# Nanobody substitutions against a Paracoccus META domain protein

The target is a META domain-containing protein from Paracoccus, or possibly one domain of it.

Target sequence: MRCSDLAKLAAVTFIAGCAPVAAPPLDGSYRLAGIDGAPIAGTANLQIDGATLSGHGPCNRFHAQNLSQWPQIDLTAIASTRRLCVQDGGEAAFLAALGQVETARRTRDVLTLSGPDHILRFTAE

Starting nanobody: QVQLQESGGGLVQSGGSLRLSCAASRNISSIELMGWYRQAPGNQRELVASIYDPDKTFYVDSVKGRFTISRDIAENTVYLQMNSLNPEDTAVYYCKGEFFSGSSLEDYWGKGTQVTVSS

The site spans target strands carrying Arg105, Thr107, Val110, Ile119 and Arg121, and loops around Gly37, Asp109 and Asp117. Numbering is sequential along each chain, not by an antibody scheme.

Every structure and outcome here is computed, and none is measured. Each candidate makes substitutions in the template, the best nanobody so far.

## 1. Lys56→Phe and Glu98→His

Lys56 hydrogen-bonds to the target's Gly115 backbone and touches Ile119, while Glu98 forms a salt bridge with target Arg121. What if both change?

Prediction: The candidate is far inferior by the score and has no reliable pose. Two polar links are probably lost, but their effects cannot be separated.

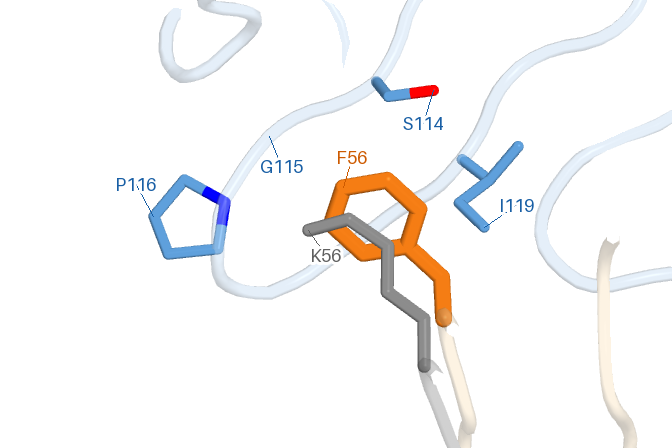
Lys56→Phe near target Gly115 and Ile119, with the old side chain gray, the new one orange and target residues blue. In every panel, a dashed line is a polar contact in that particular model; the text counts only contacts that most of the models share.

## 2. Asp53→Tyr

In CDR2, Asp53 forms a salt bridge with target Arg105. How does tyrosine fare there?

Prediction: Binding is expected to diminish. The nanobody's placement becomes uncertain, perhaps because a bulky neutral ring cannot supply the charge pairing.

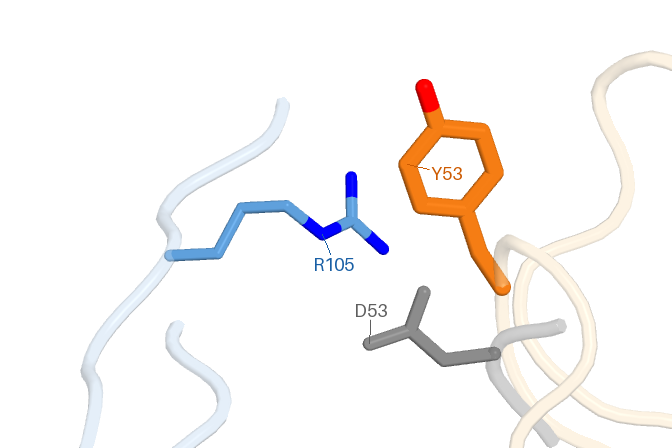
Asp53→Tyr beside target Arg105.

## 3. Phe100→Leu

Phe100 in CDR3 lies against target Thr107, Arg108 and Val110. What does a smaller hydrophobic residue do?

Prediction: Leucine is inferior by the score. No dependable pose emerges, though the broad ring plausibly covers this patch better.

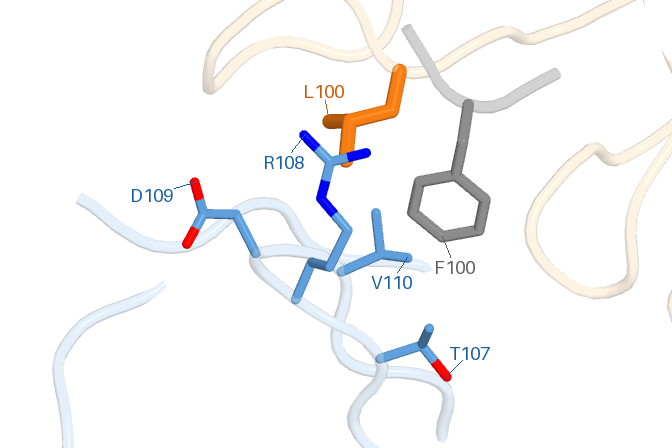
Phe100→Leu with target Thr107, Arg108 and Val110.

## 4. Leu33→Val and Leu105→Ile

Leu33 rests on target Gly37, and Leu105 on target Val110. What follows from reshaping both?

Prediction: The pair is predicted to diminish binding and leaves the pose unsettled. Branching nearer the backbone may spoil the fit at either position.

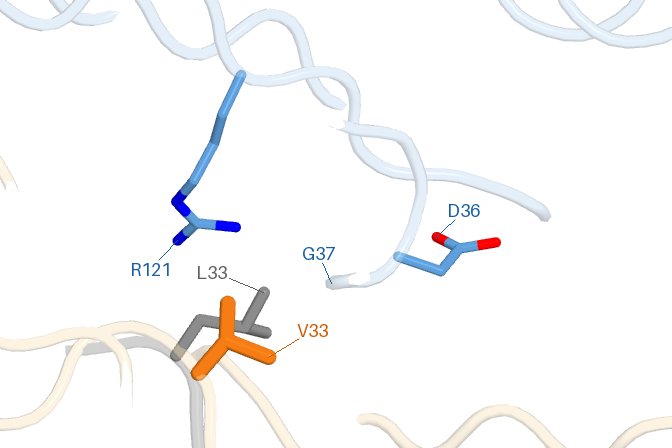
Leu33→Val near target Asp36, Gly37 and Arg121.

## 5. Ile31→Asp

Ile31 in CDR1 only grazes target Arg105, Thr107 and Arg121. What happens with aspartate?

Prediction: Far superior by the score, this candidate becomes the template. Asp31 sits against Thr107 and hydrogen-bonds to it, while its backbone bonds to Arg121. Binder Tyr52 gains contact with Arg121, and binder Lys56 loses its bond to target Gly115. A small acidic group likely suits this polar, arginine-flanked spot better than a hydrocarbon.

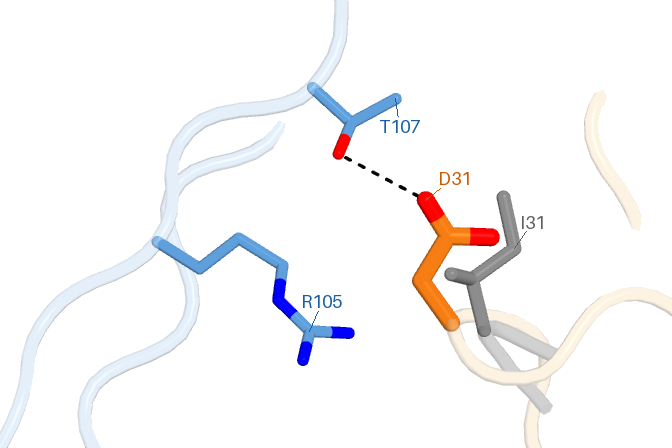
Ile31→Asp beside target Arg105 and Thr107.

## 6. Ser30→Gln and Phe100→Asp

Ser30 brushes target Arg105, and Phe100 covers target Thr107, Arg108 and Val110. How do glutamine and aspartate compare?

Prediction: Together they are inferior by the score. Gln30 finds no lasting contact. Asp100 hydrogen-bonds to Thr107 and touches Val110 but no longer covers Arg108. Binder Asp31 and Tyr52 each lose a hydrogen bond, and the losses may outweigh new contacts from binder Leu33 and Gly102.

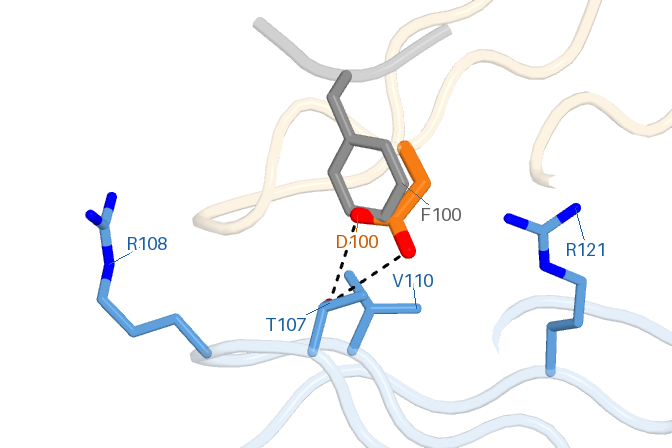
Phe100→Asp with target Thr107, Arg108, Val110 and Arg121.

## 7. Lys56→Asp and Ser104→Asn

Lys56 now leans on target Ser114, and Ser104 scarcely reaches target Val110. What comes of substituting both?

Prediction: Modelled binding diminishes sharply, with no trustworthy pose. Asp56 might be repelled by target Asp117, although Asn104 could also contribute.

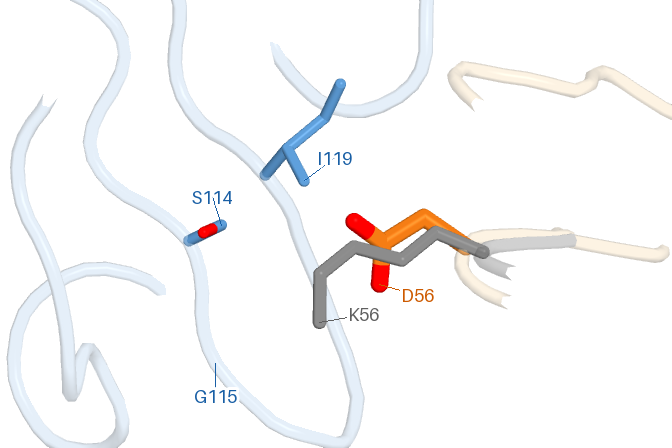
Lys56→Asp, overlaid on the template's pose, near target Ser114, Gly115 and Ile119.

## 8. Ser103→Asn

Ser103 in CDR3 hydrogen-bonds to target Asp109 through both backbone and side chain. Does asparagine make a difference?

Prediction: The two are comparable by the score, so serine stays. Asn103 keeps the backbone bond and adds packing against target Arg108. This may offset losing the side-chain bond and binder Tyr52's bond to target Arg105.

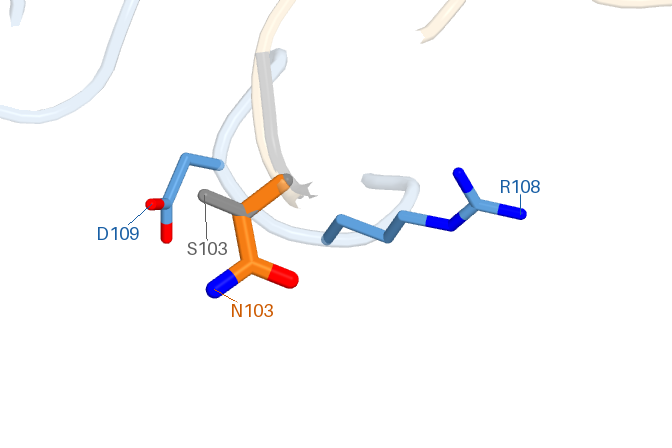
Ser103→Asn beside target Arg108 and Asp109.

## 9. Leu33→Arg

What if Leu33, which sits against target Gly37, becomes arginine?

Prediction: This substitution is predicted to diminish binding greatly. No clear pose results. A long, positive side chain may crowd the loop or repel target Arg121.

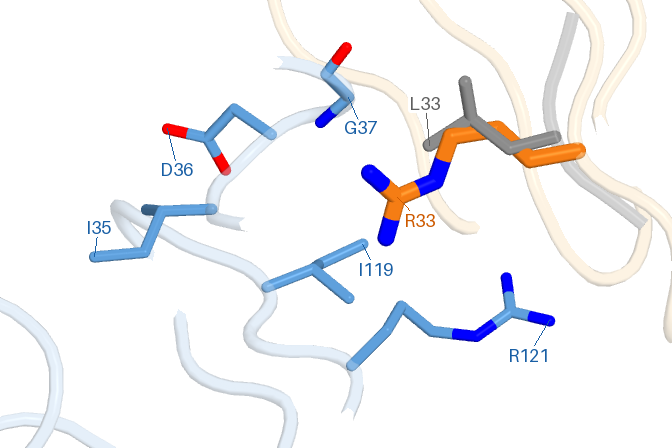
Leu33→Arg near target Gly37, Ile119 and Arg121.

## 10. Phe58→His and Ser104→Thr

Phe58 in CDR2 contacts target Asp36, Asp117, His118 and Ile119, while Ser104 skims target Val110. How does this pair of substitutions fare?

Prediction: The candidate is superior by the score, and both substitutions enter the template. His58 packs against Asp36 alone but also hydrogen-bonds to it. Thr104 just brushes target Val110 and Thr123, and binder Tyr52 loses its bond to target Arg105. The new histidine bond may help, but neither substitution is tested alone.

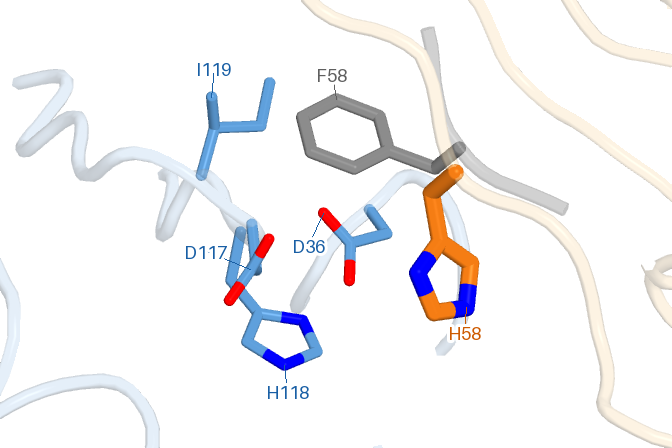
Phe58→His with target Asp36, Asp117, His118 and Ile119.

## 11. Ser30→Val and Tyr52→Phe

Ser30 lightly touches target Arg105, and Tyr52 lies on target Thr112, Ile119 and Arg121. What if both lose their hydroxyls?

Prediction: Computed binding is essentially unchanged, and the template stands. Both replacements keep those contacts, and binder Lys56 regains its bond to target Gly115. The ring at 52 seems to matter more than its hydroxyl.

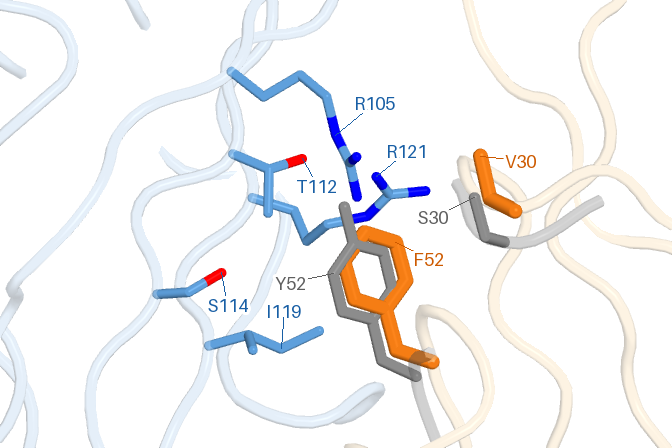
Tyr52→Phe and Ser30→Val near target Arg105, Thr112, Ile119 and Arg121.

## 12. His58→Tyr

His58 touches and hydrogen-bonds to target Asp36. What does tyrosine do in its place?

Prediction: It is predicted to boost binding and is carried forward. Tyr58 spans target Asp36, Asp117, His118 and Ile119 and hydrogen-bonds to the Gly115 backbone. Binder Ser30 gains a bond to target Arg105, while binder Leu33 loses contact with target Gly37. Tyrosine probably benefits from combining phenylalanine's broad packing with a polar anchor.

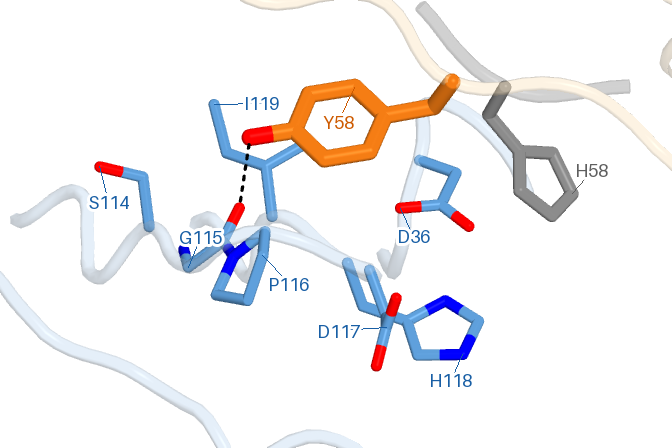
His58→Tyr with target Asp36 and Ser114 through Ile119.

## 13. Tyr58→Leu

Tyr58 covers target Asp36 and Asp117 through Ile119, and bonds to Gly115. How does leucine compare?

Prediction: By the score, it is far inferior. Leu58 retains packing from Asp117 through Ile119 but loses Asp36 and the Gly115 bond, suggesting that it lacks the reach and polarity. Binder Ser30, Asp31 and Leu47 also lose contacts, although Asp53 re-forms its salt bridge with target Arg105.

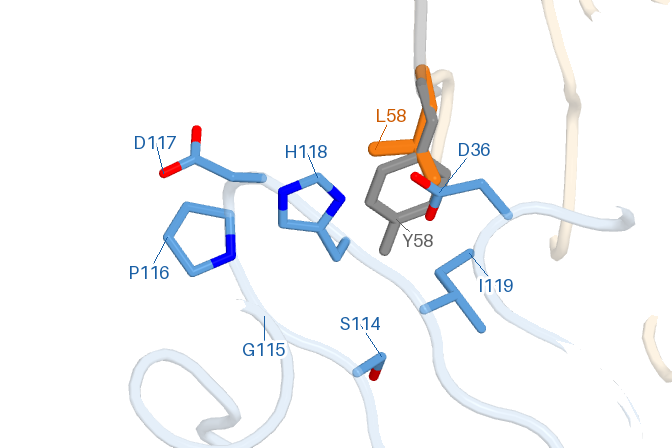
Tyr58→Leu near target Asp36 and Ser114 through Ile119.

## 14. Glu32→Pro

Glu32 in CDR1 makes only glancing contact with target Arg121. What is the effect of proline?

Prediction: Expected binding diminishes steeply, and the nanobody cannot be placed reliably. So slight a contact does not explain this. Proline may distort the loop that presents binder Asp31.

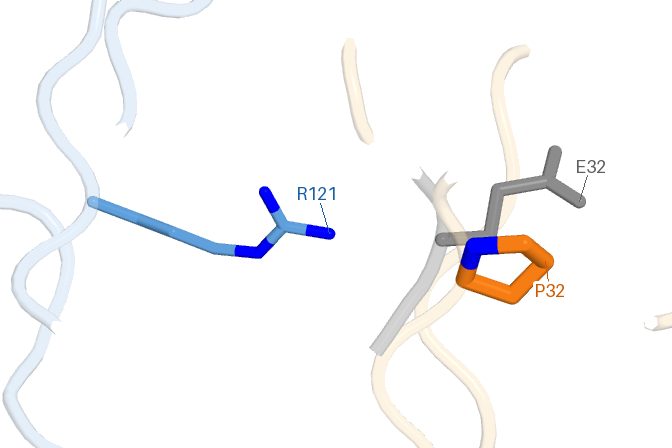
Glu32→Pro beside target Arg121.

## 15. Tyr58→Arg

What if arginine replaces Tyr58, which bridges target Asp36 and the stretch from Gly115 to Ile119?

Prediction: The candidate is far inferior by the score. Arg58 bonds to the target's Gly115 and His118 backbones and touches Asp117 through Ile119, but leaves Asp36. Binder Leu47 also loses target Ala38. An extra hydrogen bond apparently cannot replace the ring's fit.

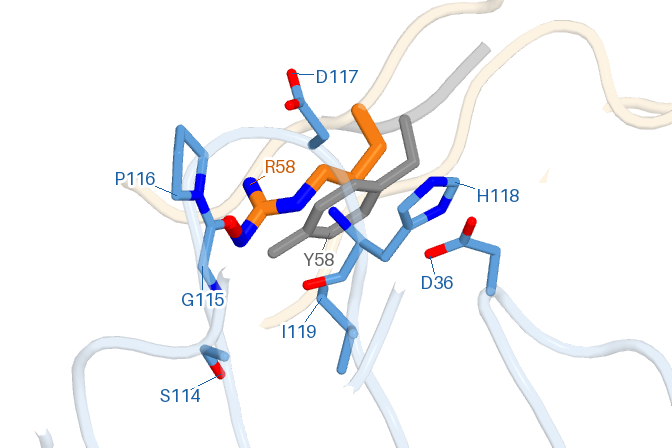
Tyr58→Arg beside target Asp36 and Ser114 through Ile119.

## 16. Tyr52→Ser and Leu105→Gly

Tyr52 rests on target Thr112 and Ile119, and Leu105 on target Val110. What happens when both shrink?

Prediction: Binding is predicted to diminish greatly, and no convincing pose remains. Lost hydrophobic packing is a likely cause, with each position's share unknown.

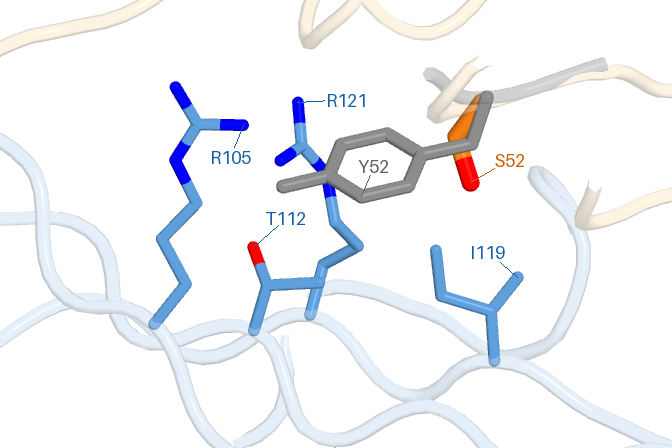
Tyr52→Ser, overlaid on the template's pose, near target Arg105, Thr112, Ile119 and Arg121.

## What does this target want from a binder?

Candidate 12 is the best design, far superior to the start by the score and with a confidently predicted interface. It carries Ile31→Asp, Phe58→Tyr and Ser104→Thr.

Final nanobody: QVQLQESGGGLVQSGGSLRLSCAASRNISSDELMGWYRQAPGNQRELVASIYDPDKTYYVDSVKGRFTISRDIAENTVYLQMNSLNPEDTAVYYCKGEFFSGSTLEDYWGKGTQVTVSS

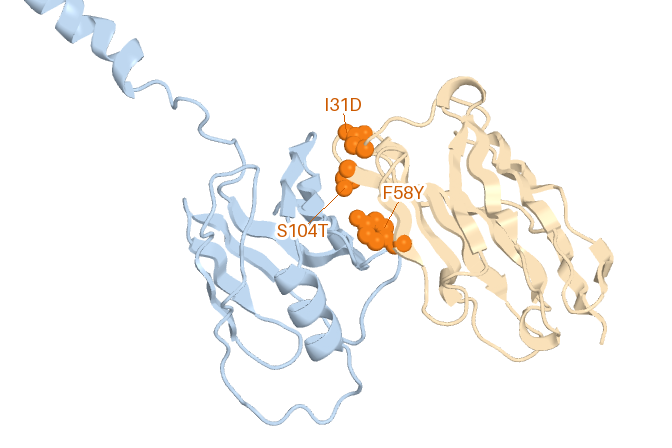
The final complex, with the target pale blue, the binder pale orange and side chains that differ from the start as orange spheres.

The predictions favor a small acidic residue at binder position 31, facing target Thr107 and its neighboring arginines, and tyrosine at 58, both packing broadly and bonding to the target backbone. They also favor keeping aromatic rings at 52 and 100, leucines at 33 and 105, and Glu98 opposite target Arg121, although the evidence for 52, 98 and 105 comes only from paired substitutions. Binder Tyr37, Ser50 and Lys96, never varied, hydrogen-bond to the backbone of target Asp36 or Gly37.

Asparagine at binder position 103 and hydroxyl removal at 30 and 52 appear tolerated in the templates where they are tried. The predictions argue against proline at 32, arginine at 33, tyrosine at 53, and leucine or arginine at 58, and suggest caution in replacing Lys56.